The target is a response regulator transcription factor from Thomasclavelia; the sequence shown may be one domain of it. The binder is an 87-residue minibinder.

Target sequence: MIVIIDDEYNYAKILKNELKKFYKNEEIAILLKFDEEYINNNDVDVIFLDIELGDKNGIDLASEYRRRENNEVEIIFISAHDNFEHHAHVAYPLYFIRKHYLKEDLATCLFLLEERRKRKEMPFMLSGKVIRLVDVIYIESIRNNVFYYFKDDSVIKRRAKISNVESELKNFDFVRCHQSFIVNMVYVKEYFPFKNIILKNNKEIPATQTYHEKILDSFRDYLSKKWSKM

Starting binder sequence: MSSREELEEELRRRIERFFRRQARRGRDSGGGDDDDPAISLNLDDVDELERRIRALRRKFSDIDDEDFLELARRLFKEYFDRYFRRR

In silico complex, binder last:
Amino acid sequence: MIVIIDDEYNYAKILKNELKKFYKNEEIAILLKFDEEYINNNDVDVIFLDIELGDKNGIDLASEYRRRENNEVEIIFISAHDNFEHHAHVAYPLYFIRKHYLKEDLATCLFLLEERRKRKEMPFMLSGKVIRLVDVIYIESIRNNVFYYFKDDSVIKRRAKISNVESELKNFDFVRCHQSFIVNMVYVKEYFPFKNIILKNNKEIPATQTYHEKILDSFRDYLSKKWSKM
Amino acid sequence: MSSREELEEELRRRIERFFRRQARRGRDSGGGDDDDPAISLNLDDVDELERRIRALRRKFSDIDDEDFLELARRLFKEYFDRYFRRR
Repeated sequence: MIVIIDDEYNYAKILKNELKKFYKNEEIAILLKFDEEYINNNDVDVIFLDIELGDKNGIDLASEYRRRENNEVEIIFISAHDNFEHHAHVAYPLYFIRKHYLKEDLATCLFLLEERRKRKEMPFMLSGKVIRLVDVIYIESIRNNVFYYFKDDSVIKRRAKISNVESELKNFDFVRCHQSFIVNMVYVKEYFPFKNIILKNNKEIPATQTYHEKILDSFRDYLSKKWSKM
Repeated sequence: MSSREELEEELRRRIERFFRRQARRGRDSGGGDDDDPAISLNLDDVDELERRIRALRRKFSDIDDEDFLELARRLFKEYFDRYFRRR
């Protein structure tokens, strides 16, 4: 189920009509405010959320919701402003849509959403547990173990060499950036060569010169996927 | 000037502006030690560049979609290698 949260009903209706062109059989609801009870009591997997919700900030509402509920819902911010809001990354949004450029931004958004939905349907076995790779933010090697850090703050420990983990993930958007770290490109905000990678939650992961070429190759591959649509 | 030549010029302009912005971000964040590159790569700025390039698609609708994408990817790779592989 898709939910649109915008106190401007006329715009929400325009967005709903655009989404129905792609999701003819999907339930799409409009909410005039951030109603957590509605979201939790329905099978909501996607939220389009206006940043300006009356006197409230949609980014703050989404960030608090994500922290309390440990949810897997995809959040797309919509804004009347054309500039990207850097602090929005703490809510782990899928994408940011500018109201003035709805058709253009929605095209990229729907591509990313479909890629994310595909990954949610591909289970991965880790230490006897079924997990989704999309939920892994980064992986850390300590001695003979690797630790998978999830966006819900959970951690799964596995006895493995980080080089073998790197090889297992070669067909996914993960990159080794340090002798002890692998990051998921989905959660990367910024790369500072020979220093670190900044994640969307503002965590800093060390990135060393030895892995610079791998990081650059991973960025080119990731960008190539983003530009596959016209 | 042909439509393809005009498109290439427009693409180069936007891609170069993007990389100049990445260099400013790297310098502003304390980069530029002798051994450290004075540049960063910000994925939000990548998303913005992609949106600007998609907007060019409307202006150059006479160019095939595959040719447009290939030119954009080739030019981005050219500038990417220039800015990140130089040192």

Everything below is computed, not measured: the structures are models, and the effect of each sequence change is inferred from how a structure prediction model scores the interface.

### Mutant 1: S29A + D65E

The parent, meaning the best design so far, is here the starting design. Its Ser29, in helix 1, packs on the target's Phe192. Its Asp65, in helix 3, has no steady contact with the target. Is predicted binding better after S29A + D65E, or not?

Better, yes, so this mutant becomes the parent. Ala29 still packs on Phe192, and Glu65 now reaches the target's Lys229. A likely reason is that the longer acidic side chain can get close to a lysine, but the two swaps arrive together and can't be credited separately.

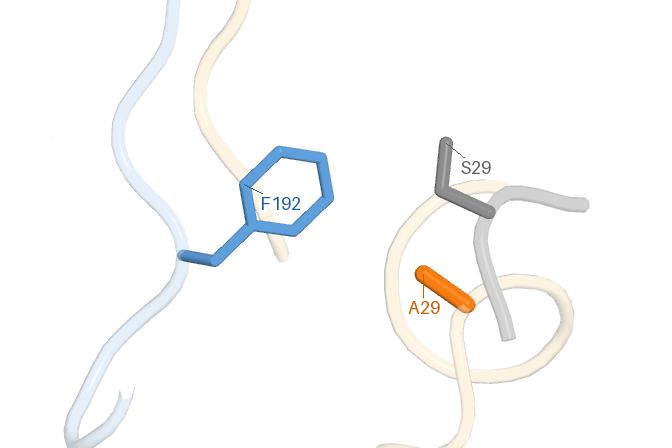
S29A, with the old side chain in gray, the new one in orange and the target's Phe192 in blue. Here and below, any dashes link polar atoms that lie close in one sampled model; the discussion ignores those that don't recur across predictions.

### Mutant 2: E50L

Glu50 sits in helix 2. In the parent it hydrogen-bonds to the target's Tyr95 and Thr108 and packs on Thr108, Lys226 and Trp227. Is it true that E50L would leave predicted binding to the target unaffected?

Yes, essentially unaffected, and the parent stays. Leu50 gives up both hydrogen bonds, keeps its packing on Lys226 and Trp227, and adds the target's Met230. Perhaps the new hydrophobic contact roughly pays for the lost polar ones.

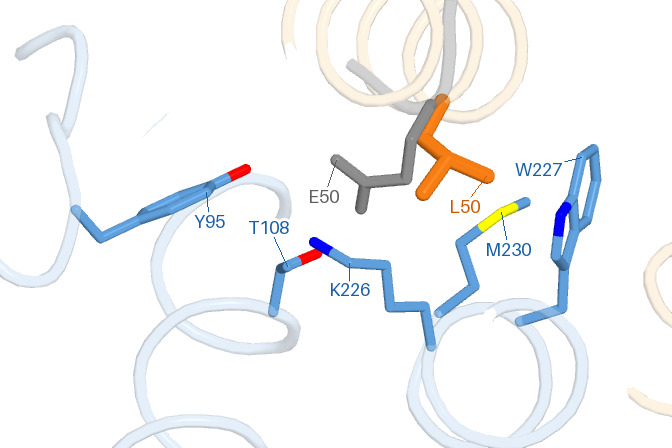
E50L beside the target's Tyr95, Thr108, Lys226, Trp227 and Met230.

### Mutant 3: R73E

Arg73, in helix 3, packs on the target's Ser224 and Trp227, and its side chain hydrogen-bonds to the backbone of Trp227. True or false: the R73E mutant and the parent are predicted to bind the target about equally?

True, about equally; the parent is kept. Glu73 still packs on Ser224 and Trp227 but loses the hydrogen bond. That bond, and the positive charge behind it, seem to matter little here.

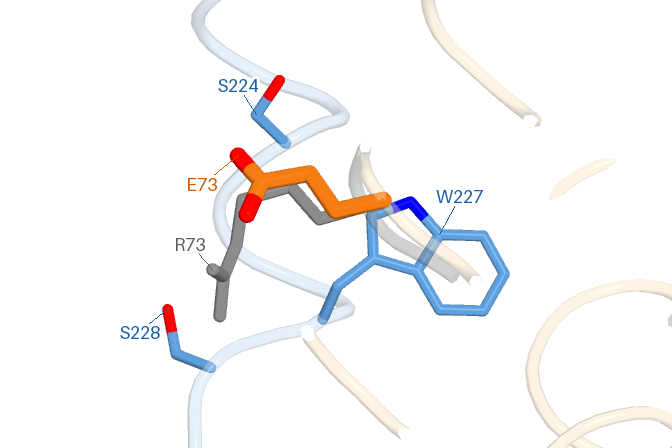
R73E beside the target's Ser224, Trp227 and Ser228.

### Mutant 4: R54M + L69I + R85Y

This mutant carries three swaps. Arg54, in helix 2, packs on the target's Glu104, hydrogen-bonds to Thr108, and reaches the backbone of Lys226 and Ser228 with its side chain. Leu69, in helix 3, packs on Trp227, Ser228 and Lys229. Arg85, in the tail after helix 3, forms salt bridges with Glu213 and Asp217 and packs on Leu216. Is the trio tolerated without loss of predicted affinity?

No, affinity is lost, and the parent stands. Met54 has no steady contact and Ile69 only grazes Trp227, while Tyr85 packs on Leu216 and Arg220 and hydrogen-bonds to Asp217. Methionine can't replace arginine's charge or hydrogen bonds, which may be part of the loss, but this mutant alone can't say which swap is to blame.

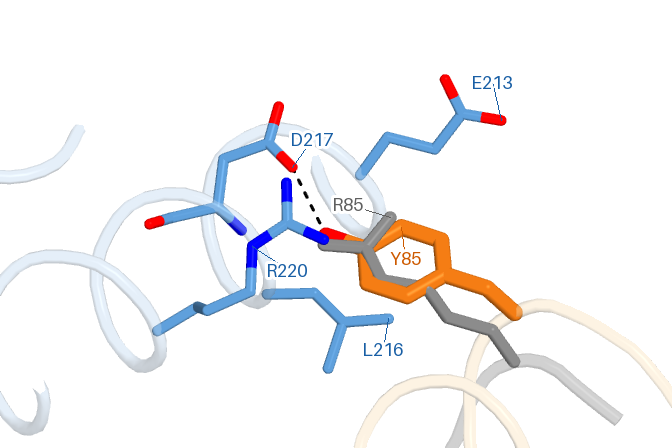
R85Y beside the target's Glu213, Leu216, Asp217 and Arg220.

### Mutant 5: K77L

Lys77, in helix 3, packs on the target's Arg220 and Ser224. What does K77L do to the predicted strength of the complex?

It strengthens it, and the mutant becomes the new parent. Leu77 packs on the same two residues, so the contact list barely explains the gain. The likely reason is charge: lysine puts a positive group beside the target's positive Arg220, and leucine doesn't. With only one swap made, the gain belongs to it.

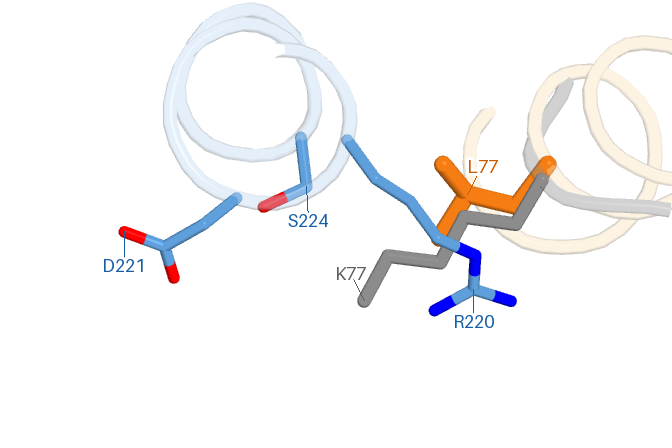
K77L beside the target's Arg220, Asp221 and Ser224.

### Mutant 6: E65K + F80Q

Both positions are in helix 3. Glu65 packs on the target's Lys229; Phe80 packs on Leu216, Phe219 and Arg220. Is predicted binding better after E65K + F80Q, or not?

Not. It's far worse, and the parent remains. Lys65 finds a side-chain hydrogen bond to the backbone of Met230, but Gln80 makes only slight contact with Leu216 and Arg220. Trading a large aromatic ring for a polar chain on a largely hydrophobic patch probably hurts, though E65K could share the blame.

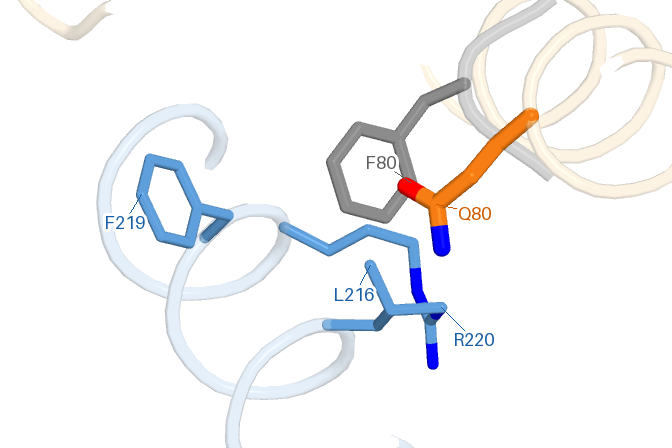
F80Q beside the target's Leu216, Phe219 and Arg220.

### Mutant 7: A38P + E66R

Ala38, in the loop between helices 1 and 2, has no steady contact with the target. Glu66, in helix 3, packs on the target's Lys229. Is it true that A38P + E66R would leave predicted binding unaffected?

Yes, essentially unaffected; the parent carries on. Neither Pro38 nor Arg66 holds a steady contact. Glu66's touch on Lys229 seems to be worth little.

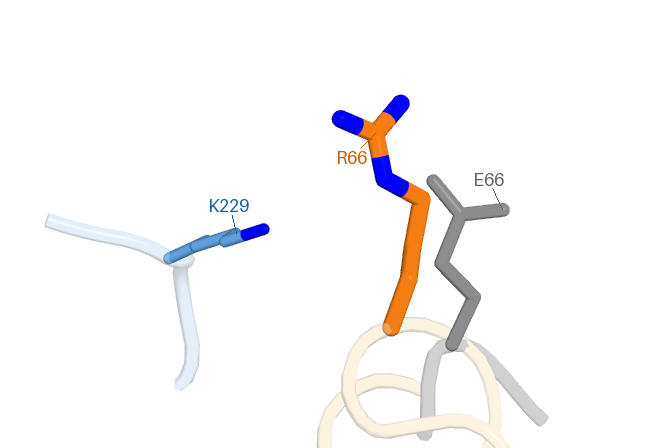
E66R beside the target's Lys229.

### Mutant 8: A72L + F76L

These neighbors, one turn apart in helix 3, both face the target's Trp227. Ala72 packs on it, and Phe76 packs on it and on Leu223. True or false: the A72L + F76L mutant and the parent are predicted to bind about equally?

False; the mutant binds far worse, and the parent is retained. Leu72 and Leu76 both still pack on Trp227, but position 76 loses Leu223. Leucine lacks phenylalanine's flat ring, a plausible cost against tryptophan, yet the extra bulk at 72 can't be ruled out as the cause.

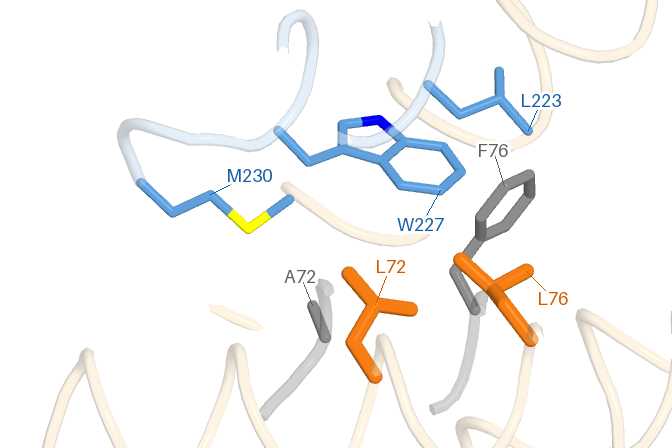
A72L and F76L beside the target's Leu223, Trp227 and Met230.

### Mutant 9: L43M + E50M + L69I

Leu43, in helix 2, pairs backbone to backbone with the target's Lys189 and packs on Val188, Lys189, Phe219 and Leu223. Glu50 hydrogen-bonds to Tyr95 and Thr108 and packs on Thr108, Lys226 and Trp227. Leu69 packs on Trp227 and Lys229. Is this trio tolerated without loss of predicted affinity?

Yes, and affinity even improves, so this mutant is the new parent. Met43 keeps the backbone pairing and packs on Lys189, Phe219, Tyr222 and Leu223. Met50 packs on Lys226, Trp227 and Met230, and Ile69 on Ser228 and Met230. More hydrophobic contact around Met230 may help, but the three swaps share the credit.

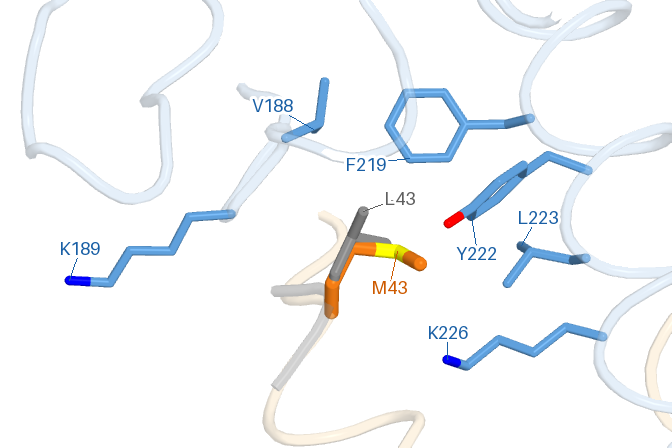
L43M beside the target's Val188, Lys189, Phe219, Tyr222, Leu223 and Lys226.

### Mutant 10: R86A

Arg86 lies in the binder's tail and has no steady contact with the target. What does R86A do to the predicted strength of the complex?

Nothing notable, and the parent is unchanged. Ala86 touches nothing on the target either, so a flat result is what the contacts suggest.

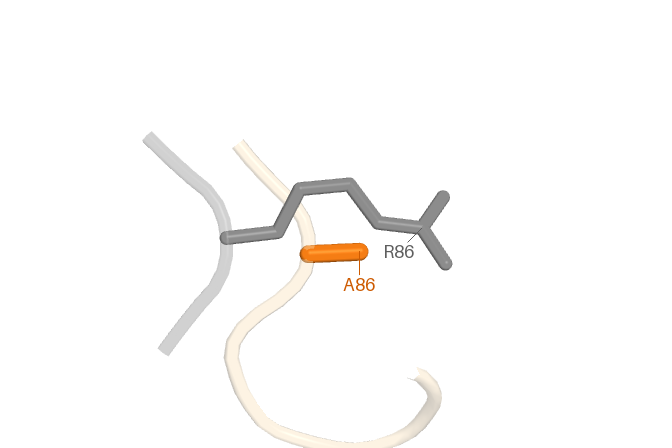
R86A, with no target residue close enough to be drawn.

### Mutant 11: E66R + R85Y

In the current parent, Glu66 no longer has a steady contact with the target. Arg85 still forms its salt bridges with Glu213 and Asp217 and packs on Leu216. Is predicted binding better after E66R + R85Y, or not?

Not better; unchanged, so the parent holds. Arg66 touches nothing steadily. Tyr85 packs on Leu216, and its side chain hydrogen-bonds to Asp217, both side chain and backbone. Those hydrogen bonds probably make up for the lost salt bridges.

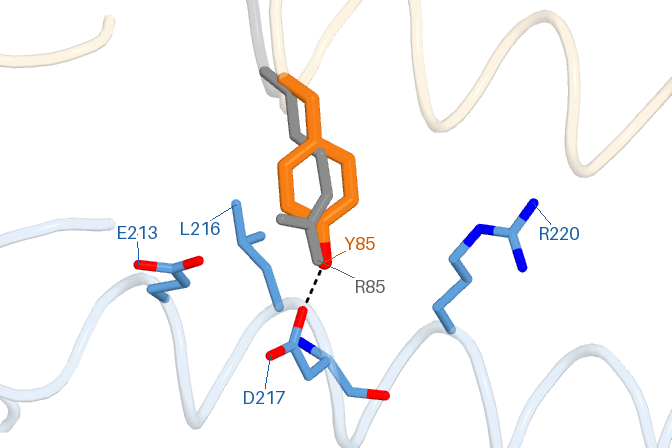
R85Y beside the target's Glu213, Leu216, Asp217 and Arg220.

### Mutant 12: R4M + E66R

Arg4, near the start of helix 1, and Glu66, in helix 3, both lack steady contact with the target. Is it true that R4M + E66R would leave predicted binding unaffected?

Yes, essentially unaffected, and the parent stays. Met4 and Arg66 make no steady contact either, which fits positions away from the interface.

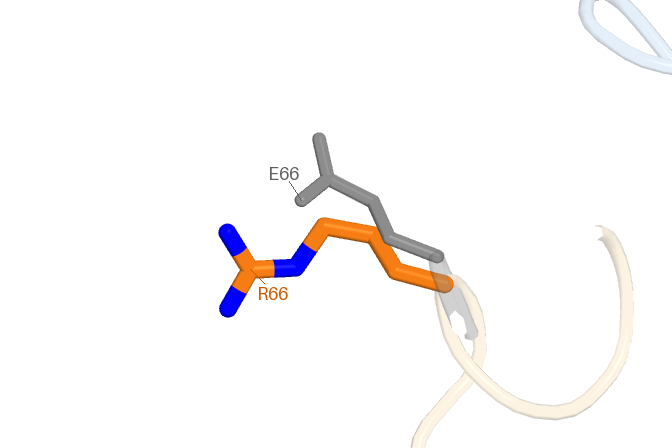
E66R, with no target residue close enough to be drawn.

### Mutant 13: D36N + M43R + L49V

Asp36, in the loop before helix 2, packs on the target's Phe194. Met43 has the backbone pairing with Lys189 and packs on Lys189, Phe219, Tyr222 and Leu223. Leu49, in helix 2, packs on Trp227. True or false: this mutant and the parent are predicted to bind about equally?

False; the mutant binds far worse, and the parent survives. Asn36 still packs on Phe194. Arg43 keeps the backbone pairing, gains a side-chain hydrogen bond to the backbone of Met185, and packs on Phe219 and Tyr222 but no longer on Leu223. Val49 has no steady contact. A charged arginine is a poor match for a hydrophobic patch next to a lysine, though the shorter Val49 may also contribute.

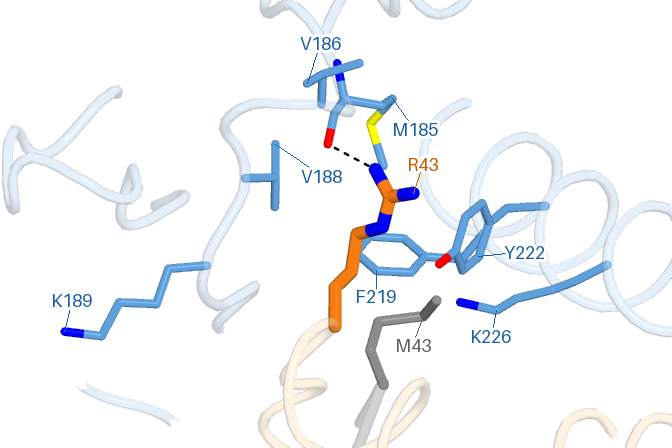
M43R beside the target's Met185, Val186, Val188, Lys189, Phe219, Tyr222 and Lys226.

### Mutant 14: L41Y + R85W

Leu41, in the loop before helix 2, pairs backbone to backbone with the target's Tyr191 and packs on Phe219. Arg85 has its salt bridges with Glu213 and Asp217 and its packing on Leu216. Is L41Y + R85W tolerated without loss of predicted affinity?

No, affinity is lost, and the parent is kept. Tyr41 retains the pairing and packs on Tyr191, Leu216 and Phe219, while Trp85 has no steady contact. Tryptophan can't form salt bridges with the target's acids, a likely cost, but L41Y isn't cleared.

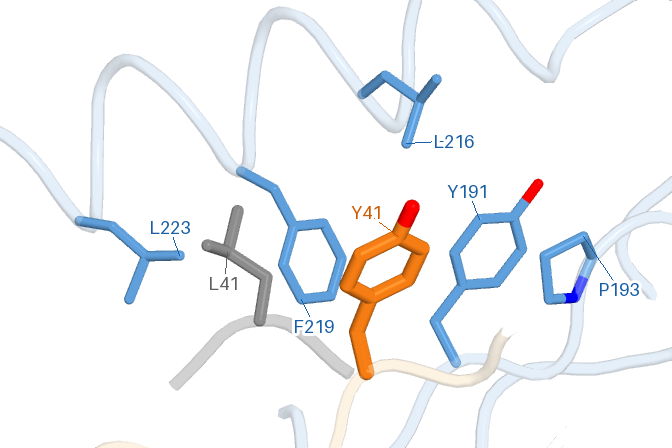
L41Y beside the target's Tyr191, Pro193, Leu216, Phe219 and Leu223.

### Mutant 15: S61P + Y79L + R85Y

Ser61, in the loop between helices 2 and 3, and Tyr79, in helix 3, have no steady contact with the target. Arg85 is as before. What does the trio do to the predicted strength of the complex?

Nothing notable; the parent remains. Pro61 and Leu79 touch nothing steadily. Tyr85 again packs on Leu216 and hydrogen-bonds to Asp217 and its backbone, which seems to be a fair exchange for the salt bridges.

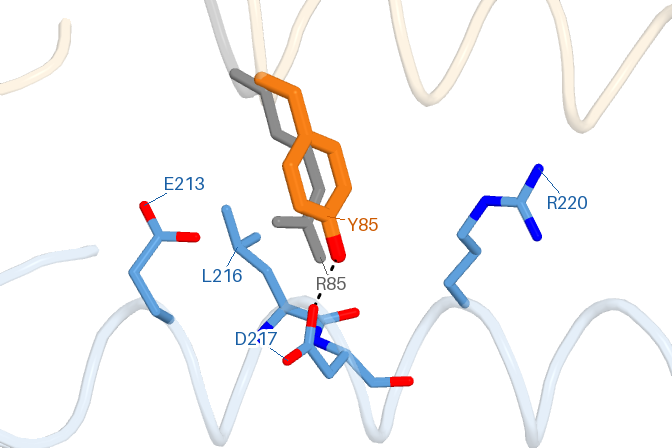
R85Y beside the target's Glu213, Leu216, Asp217 and Arg220.

### Mutant 16: D36E + F80V

Asp36 packs on the target's Phe194. Phe80 packs on Leu216, Phe219, Arg220 and Leu223. Is predicted binding better after D36E + F80V, or not?

Not. It's worse, and the parent stands. Glu36 loses its contact, and Val80 has little more than a brush with Arg220. Valine is probably too small to fill the space phenylalanine held, though D36E may add to the loss.

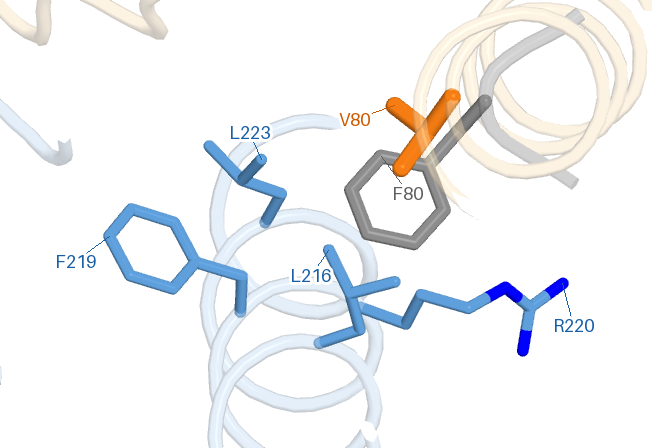
F80V beside the target's Leu216, Phe219, Arg220 and Leu223.

### The final design

The best design is mutant 9. It carries S29A, D65E, K77L, L43M, E50M and L69I, and is predicted to bind far better than the starting design.

Final binder sequence: MSSREELEEELRRRIERFFRRQARRGRDAGGGDDDDPAISLNMDDVDELMRRIRALRRKFSDIDEEDFIELARRLFLEYFDRYFRRR

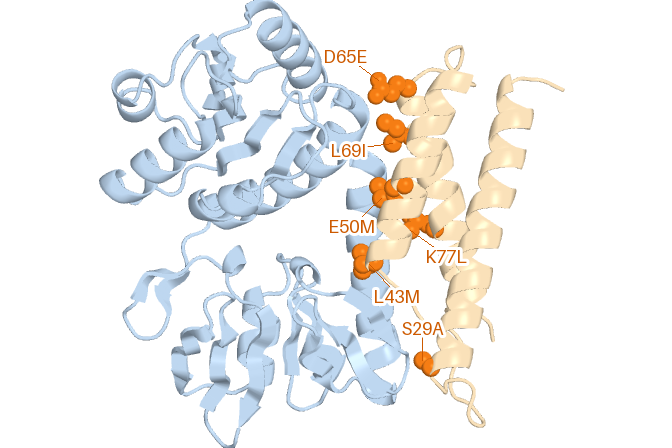
The whole final complex, with the target in pale blue, the binder in pale orange and the side chains that differ from the start as orange spheres.

### What this target wants from a binder

The predictions favor a hydrophobic face on helices 2 and 3, set against the target's Leu216, Phe219, Leu223, Trp227 and Met230. Phenylalanine looks best at 80 and 76: every mutant that loses one of them falls, though always with a second swap present. Position 43 accepts leucine or methionine, while arginine there comes with a large drop. Position 50 takes leucine at no cost, and methionine as part of an improving trio. Leu49 is best left alone, since valine loses the contact with Trp227 in a mutant that falls.

Charge needs matching. Next to the target's Arg220, leucine at 77 beats lysine, the clearest single-swap lesson here. Near the target's Glu213 and Asp217, position 85 wants arginine or tyrosine; tryptophan appears only in a weaker mutant. Arg54 is probably worth keeping, because L69I and R85Y, its partners in the mutant that fell, each turn up elsewhere without a loss. The binder's Arg25, Asp47, Arg58 and Asp81 also form salt bridges with the target, but no swap tests them.

Positions 4, 66, 73 and 86 look free to change, as do 38, 61 and 79 in the swaps tried. The things to avoid are polar or undersized side chains at 80, a positive charge at 43 or 77, and giving up the contacts at 85.